Here are the two chains we work with.

Target, molybdopterin converting factor subunit 1 from *Capnocytophaga haemolytica*: MKIFGRLTDIFATTDYTLHTQANTVGELRQALEETFPALRGGTYFIVVANHKASDEQVISERDNIALLPPYSGG

Starting binder, a minibinder of three helices: PSEAENRAEARRLLDEAVRLLRELIPVASGRRAARYRDTIRLNRRILREALAEPKWLQAVIVSFEDVLGGIRADQ

The two are predicted to dock like this:
Amino acid sequence: MKIFGRLTDIFATTDYTLHTQANTVGELRQALEETFPALRGGTYFIVVANHKASDEQVISERDNIALLPPYSGG
Amino acid sequence: PSEAENRAEARRLLDEAVRLLRELIPVASGRRAARYRDTIRLNRRILREALAEPKWLQAVIVSFEDVLGGIRADQ
């Protein structure tokens, strides 16, 4: 995963590999927030390829996944 | 869209966001003006990173659209 902006303060990196069995964006979100509680409360959104992803979207290890800070949740 | 098209779109969106924020800064409170200046700095850095790794340009375009939407709501 690529980590952008102030989120790198939480992850301590710009590229992070989460070892998870998550098959959807919702499962990935849950795994991320369990690993990094500071992400809870609207501090980031998940982009898969070229769009904000819904929690129902199926993902794989081949997907280009980025975490970005929202304008409002800065 | 080609890499060149993605670079151009990301630049266009950032330039528009910066233009709008510069209009808001003089009339904002000190705390809000500081937040707007930080937004400019942050997103210029994000674009620089995506230009160095172009596979992320489409994700950064999504982010810049979110930023523009938020700025327009502030107006």

The target is a small protein whose C-terminal Gly-Gly tail carries sulfur for molybdenum cofactor synthesis. The binder sits against one face of it and that tail. The face is built from strands, with an apolar patch of Phe4, Phe45, Val47, Ile65, Ala66 and Leu68, and positive charges nearby at Lys2, Arg6 and Lys52. The tail runs from Pro69 through Tyr71 to Gly74.

The binder reads this surface with helices 2 and 3. At the start, its Trp56 covers Lys2, Phe4 and the Asn64 to Ala66 stretch, its Glu53 pairs with Lys2, and its Asp66 pairs with Lys52. Both structures and binding changes here come from computation, not from a bench measurement. Each mutant is compared with the template, meaning the best design so far.

## Mutations at 67 and 70

Should the binder carry Val67→Thr/Gly70→Ser, its predicted affinity for the target will fall. Both positions are in helix 3, near target Tyr71. Thr67 still touches that ring, and Ser70 now rests on it where Gly70 hardly reached. Arg45 also gains a hydrogen bond to the Gly5 backbone. Against that, binder Asp66 loses its packing on Phe45 and Lys52 and its hydrogen bond to the Tyr71 backbone. Perhaps the added polarity beside an aromatic ring is a poor trade. The template stays the starting binder.

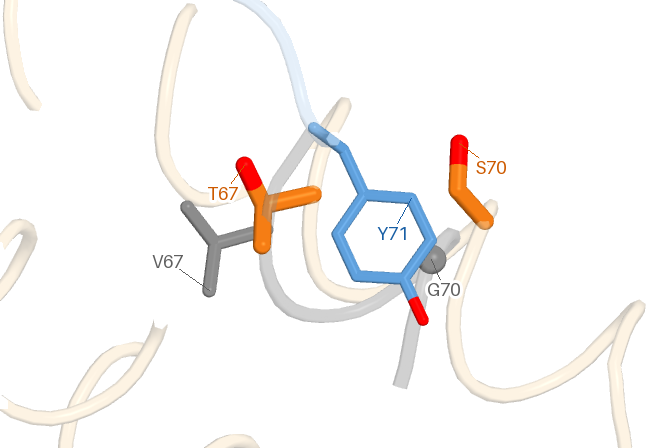
Val67→Thr and Gly70→Ser beside target Tyr71, with the old side chains gray, the new ones orange and the target blue. Each close-up shows one of several predicted models, with close polar atoms joined by dashes; the text goes by what most predictions agree on, which may be fewer bonds.

## Mutations at 39 and 71

In the event of Thr39→Glu/Ile71→Val, predicted affinity for the target will probably increase. Thr39, in helix 2, only packs on target Tyr71. Glu39 keeps that contact and adds hydrogen bonds to Ser72, to its side chain and its backbone. Binder Tyr36 now packs on Gly73 too. In helix 3, Val71 still packs on target Tyr71. A longer, polar side chain probably suits the polar tail, though the two mutations arrive together. This mutant becomes the template.

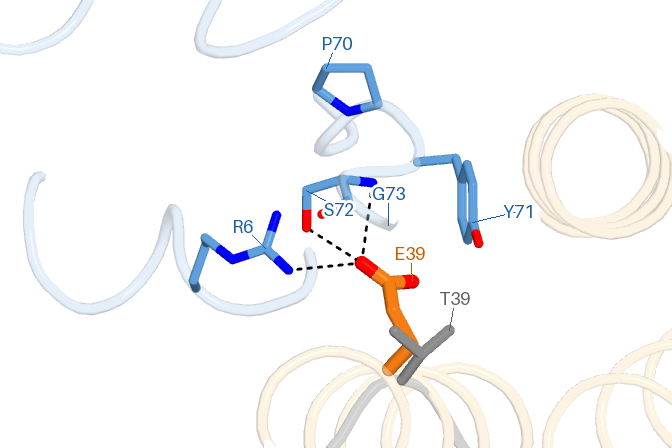
Thr39→Glu near target residues Arg6, Pro70, Tyr71, Ser72 and Gly73.

## Mutations at 35 and 60

The modeled complex suggests that Arg35→Glu/Val60→His, versus the template, greatly loosens binding to the target. Arg35, in helix 2, makes only marginal contact with the tail from Ser72 to Gly74. Val60, in helix 3, packs on Phe4. The model can't place the mutant confidently, so there are no new contacts to read. One inference is that histidine is too polar for a spot facing Phe4, but Arg35→Glu may share the blame. The template is unchanged.

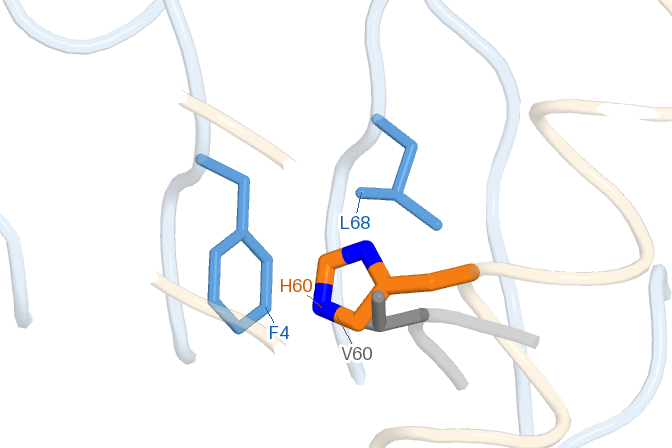
Val60→His near target residues Phe4 and Leu68.

## Mutations at 21 and 39

For Leu21→Arg/Glu39→Arg, the predicted effect on binding is listed as strongly unfavorable. Leu21, in helix 1, grazes target Tyr71, and Arg21 does the same. Position 39 changes more: the contacts with Tyr71 and Ser72 go, and Arg39 sits near Arg6 of the target. Like charges repel, which likely hurts. Binder Asp38 does pick up a salt bridge with Arg6, and Glu49 gains contacts with Phe4 and Gly5, but Tyr36 lets go of Gly73 and Gly74. We keep the template.

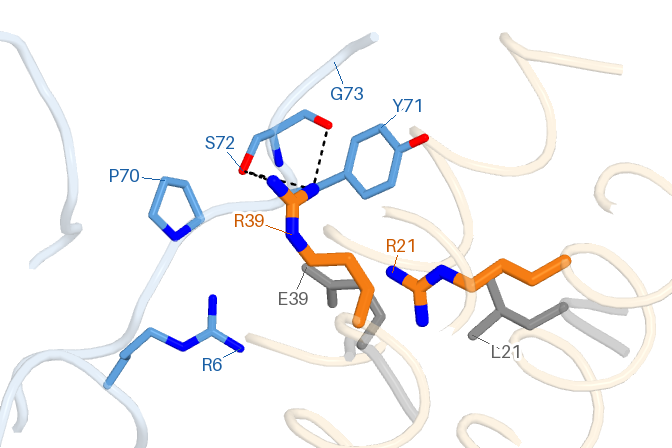
Leu21→Arg and Glu39→Arg near target residues Arg6, Pro70, Tyr71, Ser72 and Gly73.

## Mutations at 36, 59 and 71

Should the binder carry Tyr36→Phe/Ala59→Leu/Val71→Trp, its predicted affinity for the target will fall sharply. In the template, Tyr36 packs on Gly73 and Gly74, Ala59 on Val47, and binder Val71 on target Tyr71. The mutant yields no interface the model trusts, so the contacts can't say which change matters. Size is a fair suspicion, since leucine and tryptophan are both bulkier than what they replace. The template holds.

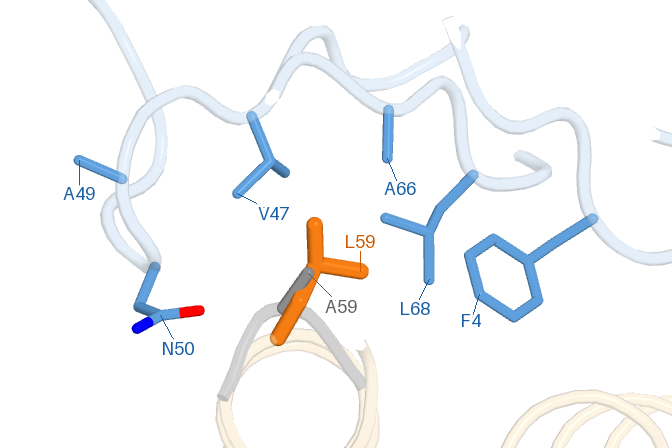
Ala59→Leu near target residues Phe4, Val47, Ala49, Asn50, Ala66 and Leu68.

## Mutations at 66 and 70

In the event of Asp66→Glu/Gly70→Val, predicted affinity for the target will probably decrease, and by a lot. Binder Asp66, in helix 3, packs on Phe45 and Lys52, bridges to Lys52 and bonds to the Tyr71 backbone. Glu66 keeps only the salt bridge. Val70 gains packing on target Tyr71, while Asp74 loses contacts with Tyr71 and Gly74. The charge is the same, so the extra length of glutamate may be what disturbs this corner, though Val70 can't be excluded. The template doesn't move.

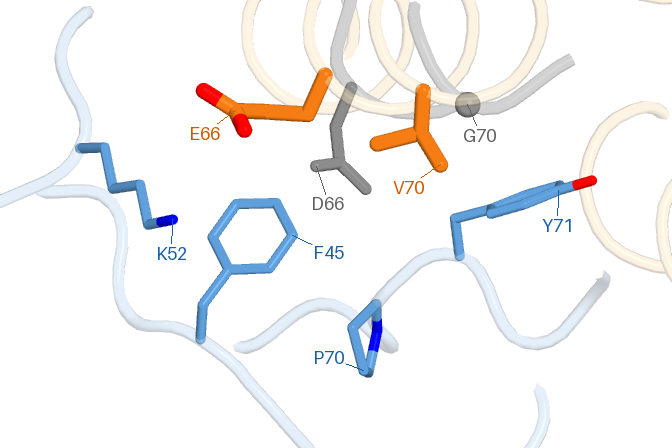
Asp66→Glu and Gly70→Val near target residues Phe45, Lys52, Pro70 and Tyr71.

## Mutations at 21, 39 and 42

The modeled complex suggests that Leu21→Lys/Glu39→Asn/Leu42→Phe, versus the template, greatly loosens binding to the target. Lys21 still only grazes target Tyr71. Asn39 gives up Tyr71 and Ser72 and packs on Gly74 instead. In helix 2, Leu42 packs on Gly5, whereas Phe42 shifts to Arg6. Tyr36 and Asp74 also lose their hold on the tail. Asparagine is shorter than glutamate and uncharged, which may explain part of this. The template carries on.

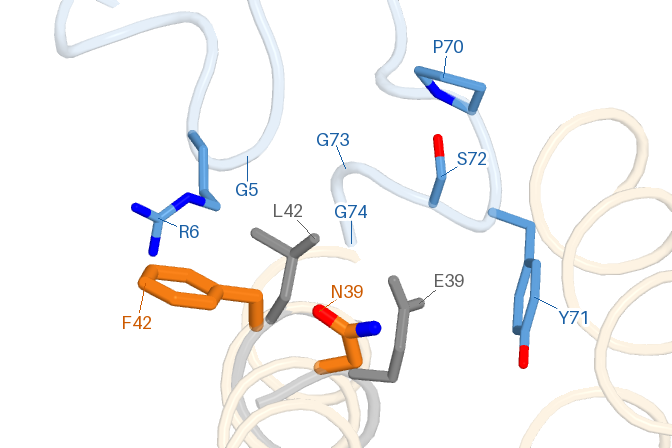
Glu39→Asn and Leu42→Phe near target residues Gly5, Arg6 and Pro70 through Gly74.

## Mutations at 45 and 63

For Arg45→Ser/Ser63→Ala, the predicted effect on binding is listed as favorable. Arg45, in helix 2, brushes Gly5 and Thr8, and Ser45 has no lasting contact at all. In helix 3, Ala63 packs on Leu68 just as Ser63 does. Elsewhere, binder Glu49 gains a salt bridge with Lys2 and packing on Phe4. An apolar alanine plausibly suits Leu68 better than a hydroxyl does, but we can't separate that from the loss of Arg45. This mutant is the new template.

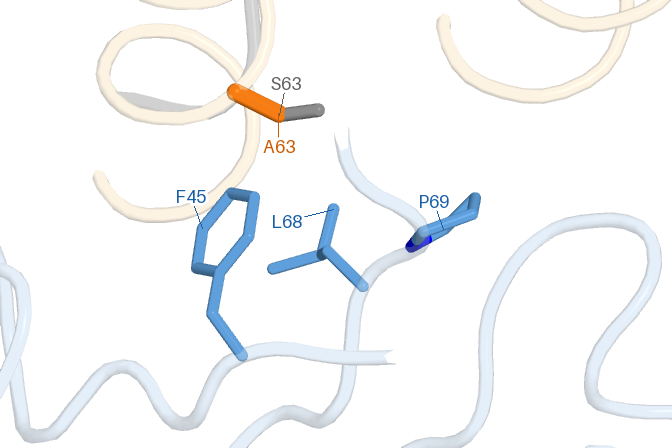
Ser63→Ala near target residues Phe45, Leu68 and Pro69.

## Mutations at 39 and 74

Should the binder carry Glu39→Trp/Asp74→Trp, its predicted affinity for the target will fall steeply. In this template, Glu39 bridges to Arg6, packs on Tyr71 and bonds to the Ser72 backbone. Asp74, near the end of helix 3, bonds to target Tyr71 and to the Gly74 backbone. No reliable pose comes back for the mutant. Tryptophan can't replace either negative charge, and that is the likeliest reason we can offer. The template remains.

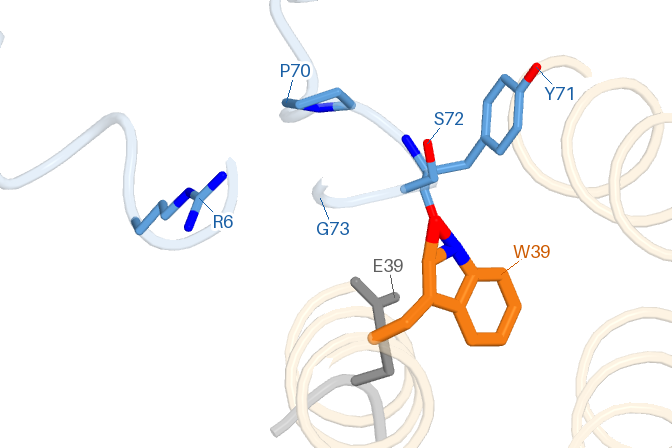
Glu39→Trp near target residues Arg6, Pro70, Tyr71, Ser72 and Gly73.

## Mutations at 60, 63 and 70

In the event of Val60→Met/Ala63→Val/Gly70→Trp, predicted affinity for the target will probably decrease, again by a wide margin. All three positions are in helix 3: Val60 packs on Phe4, Ala63 on Leu68, and Gly70 sits close to target Tyr71. The model has no confidence in where the mutant sits. Every replacement is larger than the original, so crowding is a reasonable guess, with no way to pick a culprit. We return to the template.

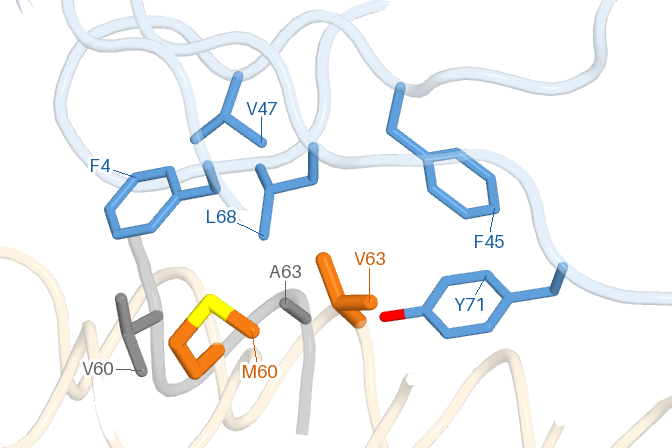
Val60→Met and Ala63→Val near target residues Phe4, Phe45, Val47, Leu68 and Tyr71.

## Mutations at 36, 53 and 56

The modeled complex suggests that Tyr36→Glu/Glu53→Tyr/Trp56→Tyr, versus the template, greatly loosens binding to the target. Tyr36 packs on the tail glycines. Glu53, in the loop before helix 3, bridges to Lys2. Trp56 covers Lys2, Phe4, Asn64, Ile65 and Ala66. The mutant's interface is too uncertain to interpret, but losing the charge opposite Lys2 probably costs something. The template stands.

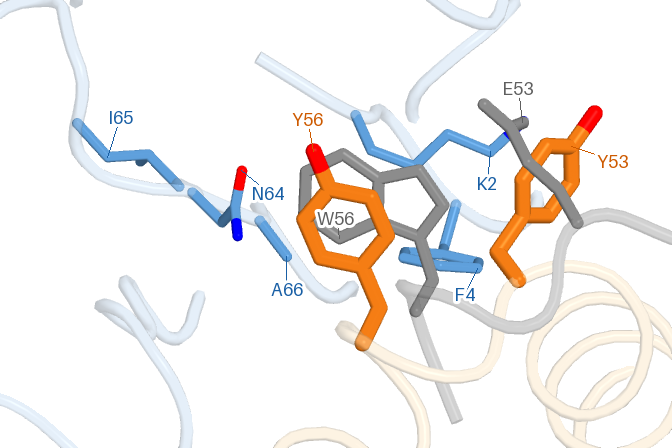
Glu53→Tyr and Trp56→Tyr near target residues Lys2, Phe4, Asn64, Ile65 and Ala66.

## Mutations at 35, 46 and 63

For Arg35→Ala/Ile46→Val/Ala63→Tyr, the predicted effect on binding is listed as strongly unfavorable. This one is instructive, because Tyr63 gains contacts: it packs on Phe45 as well as Leu68 and bonds to the Pro69 backbone. Meanwhile Val46, in helix 2, keeps Phe4 but drops Gly5 and Pro69, and Asp66 loses its bond to the Tyr71 backbone. Valine is smaller than isoleucine, so less apolar cover at 46 may contribute. The template is kept.

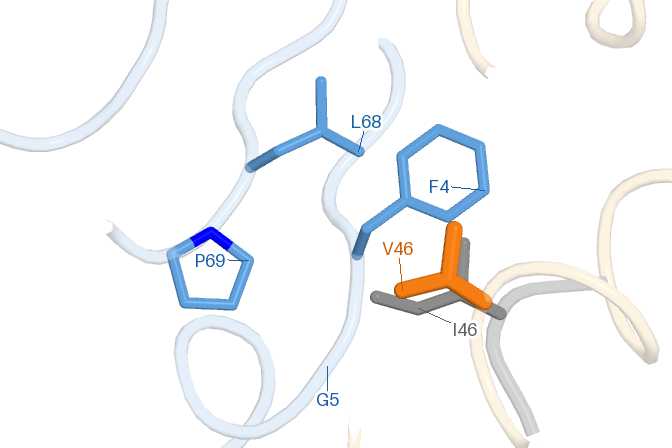
Ile46→Val near target residues Phe4, Gly5, Leu68 and Pro69.

## Mutations at 42, 71 and 74

Should the binder carry Leu42→Glu/Val71→Ile/Asp74→Glu, its predicted affinity for the target will rise. Leu42 only packs on Gly5. Glu42 packs on Gly5 and Arg6, forms a salt bridge with Arg6 and bonds to its backbone. Binder Ile71 still packs on target Tyr71, and Glu74 keeps its hydrogen bonds to Tyr71 and the Gly74 backbone. Glu39 does lose its bond to the Ser72 backbone. Opposite charges at 42 and Arg6 are the clearest likely gain, though three mutations share the result. This mutant becomes the template.

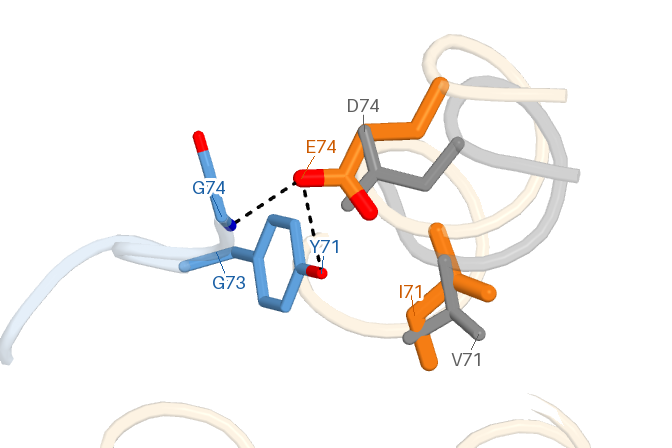
Val71→Ile and Asp74→Glu near target residues Tyr71, Gly73 and Gly74.

## Mutations at 35 and 36

In the event of Arg35→Ser/Tyr36→Val, predicted affinity for the target will probably decrease by a large amount. Neither new side chain holds any steady contact, so the packing of Tyr36 on Gly73 and Gly74 is gone. Arg32 gains a hydrogen bond to target Tyr71, evidently not enough. Valine is much smaller than tyrosine, and likely leaves the tail uncovered. The template is untouched.

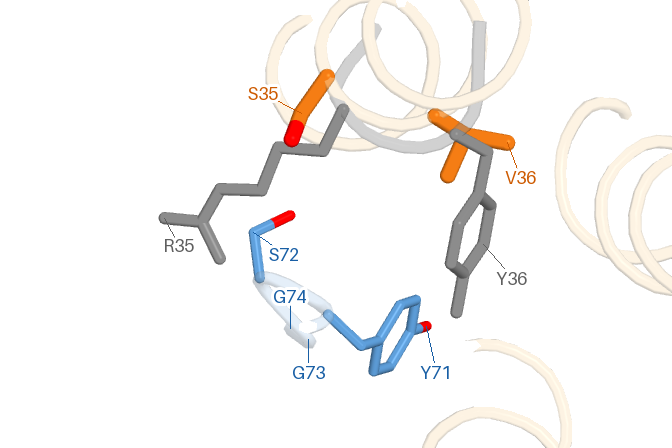
Arg35→Ser and Tyr36→Val near target residues Tyr71, Ser72, Gly73 and Gly74.

## Mutations at 42, 53 and 70

The modeled complex suggests that Glu42→Pro/Glu53→Tyr/Gly70→Asp, versus the template, greatly loosens binding to the target. Glu42 pairs with Arg6, and Glu53 with Lys2, although Glu53 also has Asp15 of the target close by. With no trustworthy pose, we reason from chemistry alone: Pro42 and Tyr53 each remove a negative charge that faces a positive one. Gly70→Asp may matter too. The template survives.

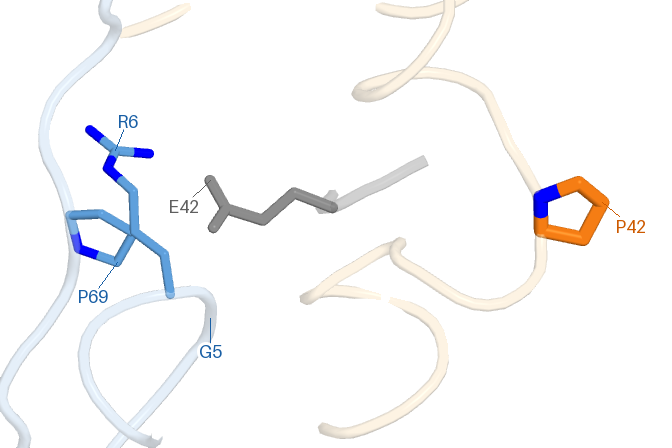
Glu42→Pro, laid onto the earlier design's pose, near target residues Gly5, Arg6 and Pro69.

## Mutations at 35 and 53

For Arg35→Gln/Glu53→Ile, the predicted effect on binding is listed as strongly unfavorable. Arg35 touches the tail only lightly, while Glu53 holds the salt bridge with Lys2. The mutant's placement is again unreliable. Isoleucine can't pair with a lysine, so the change at 53 is a natural suspect, but Arg35→Gln is not cleared. We stay with the template.

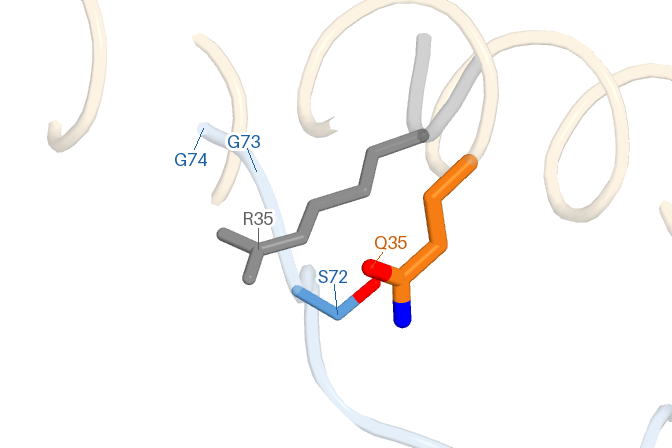
Arg35→Gln, laid onto the earlier design's pose, near target residues Ser72, Gly73 and Gly74.

## Mutations at 53 and 56

Should the binder carry Glu53→Phe/Trp56→Gln, its predicted affinity for the target will fall heavily. Here the contacts are readable. Phe53 packs on Lys2 but has no charge to offer it. Gln56 keeps Lys2 and Phe4 and bonds to Asn64, yet no longer covers Ile65 and Ala66. The Lys55 backbone adds a hydrogen bond to Asn64. Glutamine is smaller and more polar than tryptophan, a likely handicap on an apolar patch. The template persists.

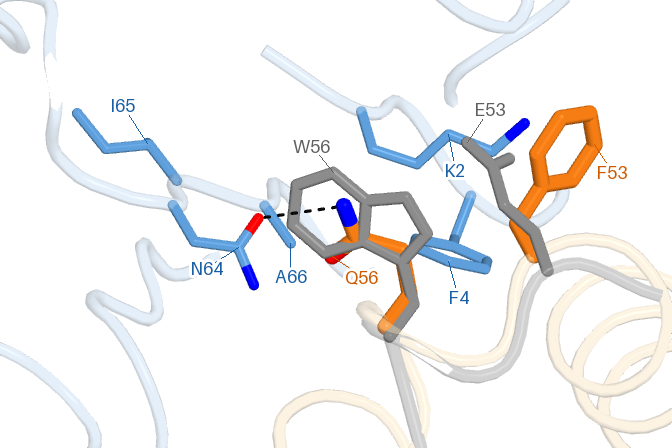
Glu53→Phe and Trp56→Gln near target residues Lys2, Phe4, Asn64, Ile65 and Ala66.

## Mutations at 49 and 66

In the event of Glu49→Lys/Asp66→Glu, predicted affinity for the target will probably decrease markedly. Glu49, in helix 2, packs on Phe4 and bridges to Lys2. Lys49 loses both and merely skims Phe4, Thr8 and Thr14. Glu66 keeps Phe45 and the Lys52 bridge but drops the bond to the Tyr71 backbone. Arg35 gains bonds to the Gly73 and Gly74 backbones. Putting lysine where Lys2 had a negative partner is probably costly. The template is retained.

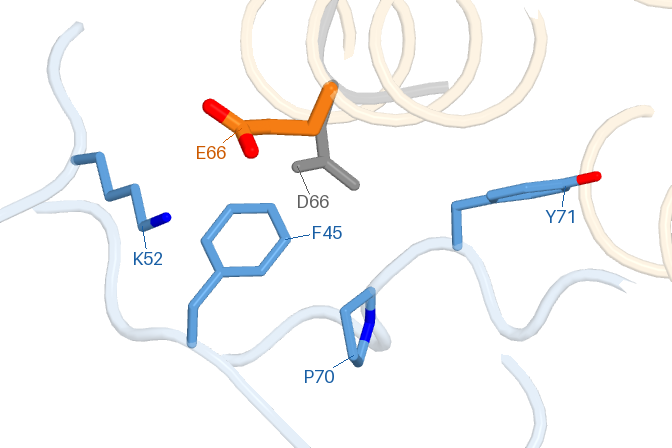
Asp66→Glu near target residues Phe45, Lys52, Pro70 and Tyr71.

## Mutations at 21, 53 and 62

The modeled complex suggests that Leu21→Val/Glu53→Asp/Val62→Tyr, versus the template, greatly loosens binding to the target. Tyr62, in helix 3, keeps Val47 and Asn50, adds His51 and Lys52, and bonds to the Asn50 backbone. But Asp66 loses Phe45 and its bridge to Lys52, and Asp53 has no steady contact. Aspartate is shorter than glutamate, so it may not reach Lys2. The template remains the best design.

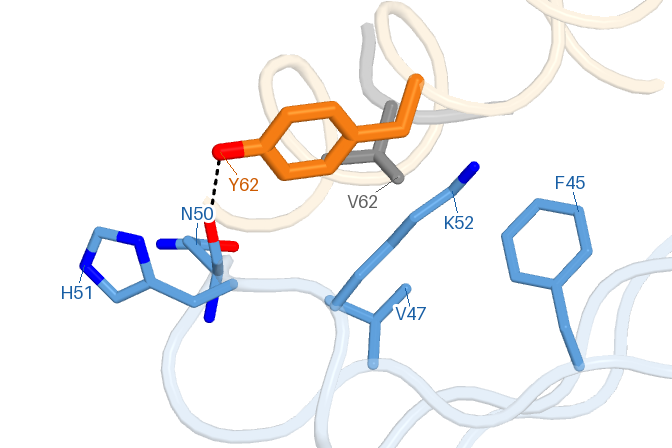
Val62→Tyr near target residues Phe45, Val47, Asn50, His51 and Lys52.

## The final design

The best design is therefore the template from Leu42→Glu/Val71→Ile/Asp74→Glu. Relative to the starting binder, it carries Thr39→Glu, Leu42→Glu, Arg45→Ser, Ser63→Ala and Asp74→Glu, with position 71 back to isoleucine. It is predicted to bind far better than the start, through a confidently modeled interface.

Final binder: PSEAENRAEARRLLDEAVRLLRELIPVASGRRAARYRDEIRENRSILREALAEPKWLQAVIVAFEDVLGGIRAEQ

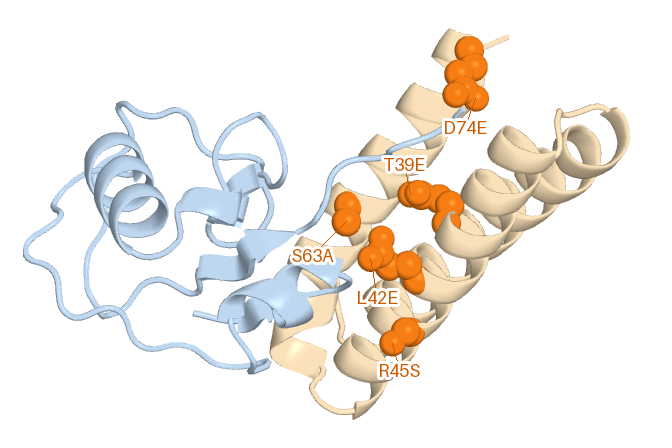
The whole final complex, with the target pale blue, the binder pale orange and the side chains that differ from the start as orange spheres.

## What this target wants from a binder

The predictions favor negative charge opposite the target's positive residues. Glu42 faces Arg6, Glu49 and Glu53 face Lys2, and Asp66 faces Lys52. Every replacement tried at 53 fares badly, even aspartate, and so does Asp66→Glu in both its appearances, so length seems to matter as well as charge. These mutations always have company, so the lesson is likely rather than proven.

Across the apolar patch, the predictions favor keeping Trp56 broad and aromatic, Ile46 and Val60 apolar, and Ala59 and Ala63 small. Larger side chains at 59 and 63 appear only in losing mutants, and Tyr63 shows that extra contacts don't guarantee a gain.

At the tail, they favor Tyr36 on the glycines, glutamate at 39 and 74, and a mid-sized apolar residue at 71, where valine and isoleucine both appear in improved designs. Glycine at 70 is best left alone, since every substitution there comes with a loss. Arg35 looks marginal by contact, yet no mutant that changes it does well, and the contacts don't explain why.

What to avoid, then, is positive charge near Lys2 or Arg6, tryptophan at 39, 70, 71 or 74, and trading away an existing salt bridge for new packing.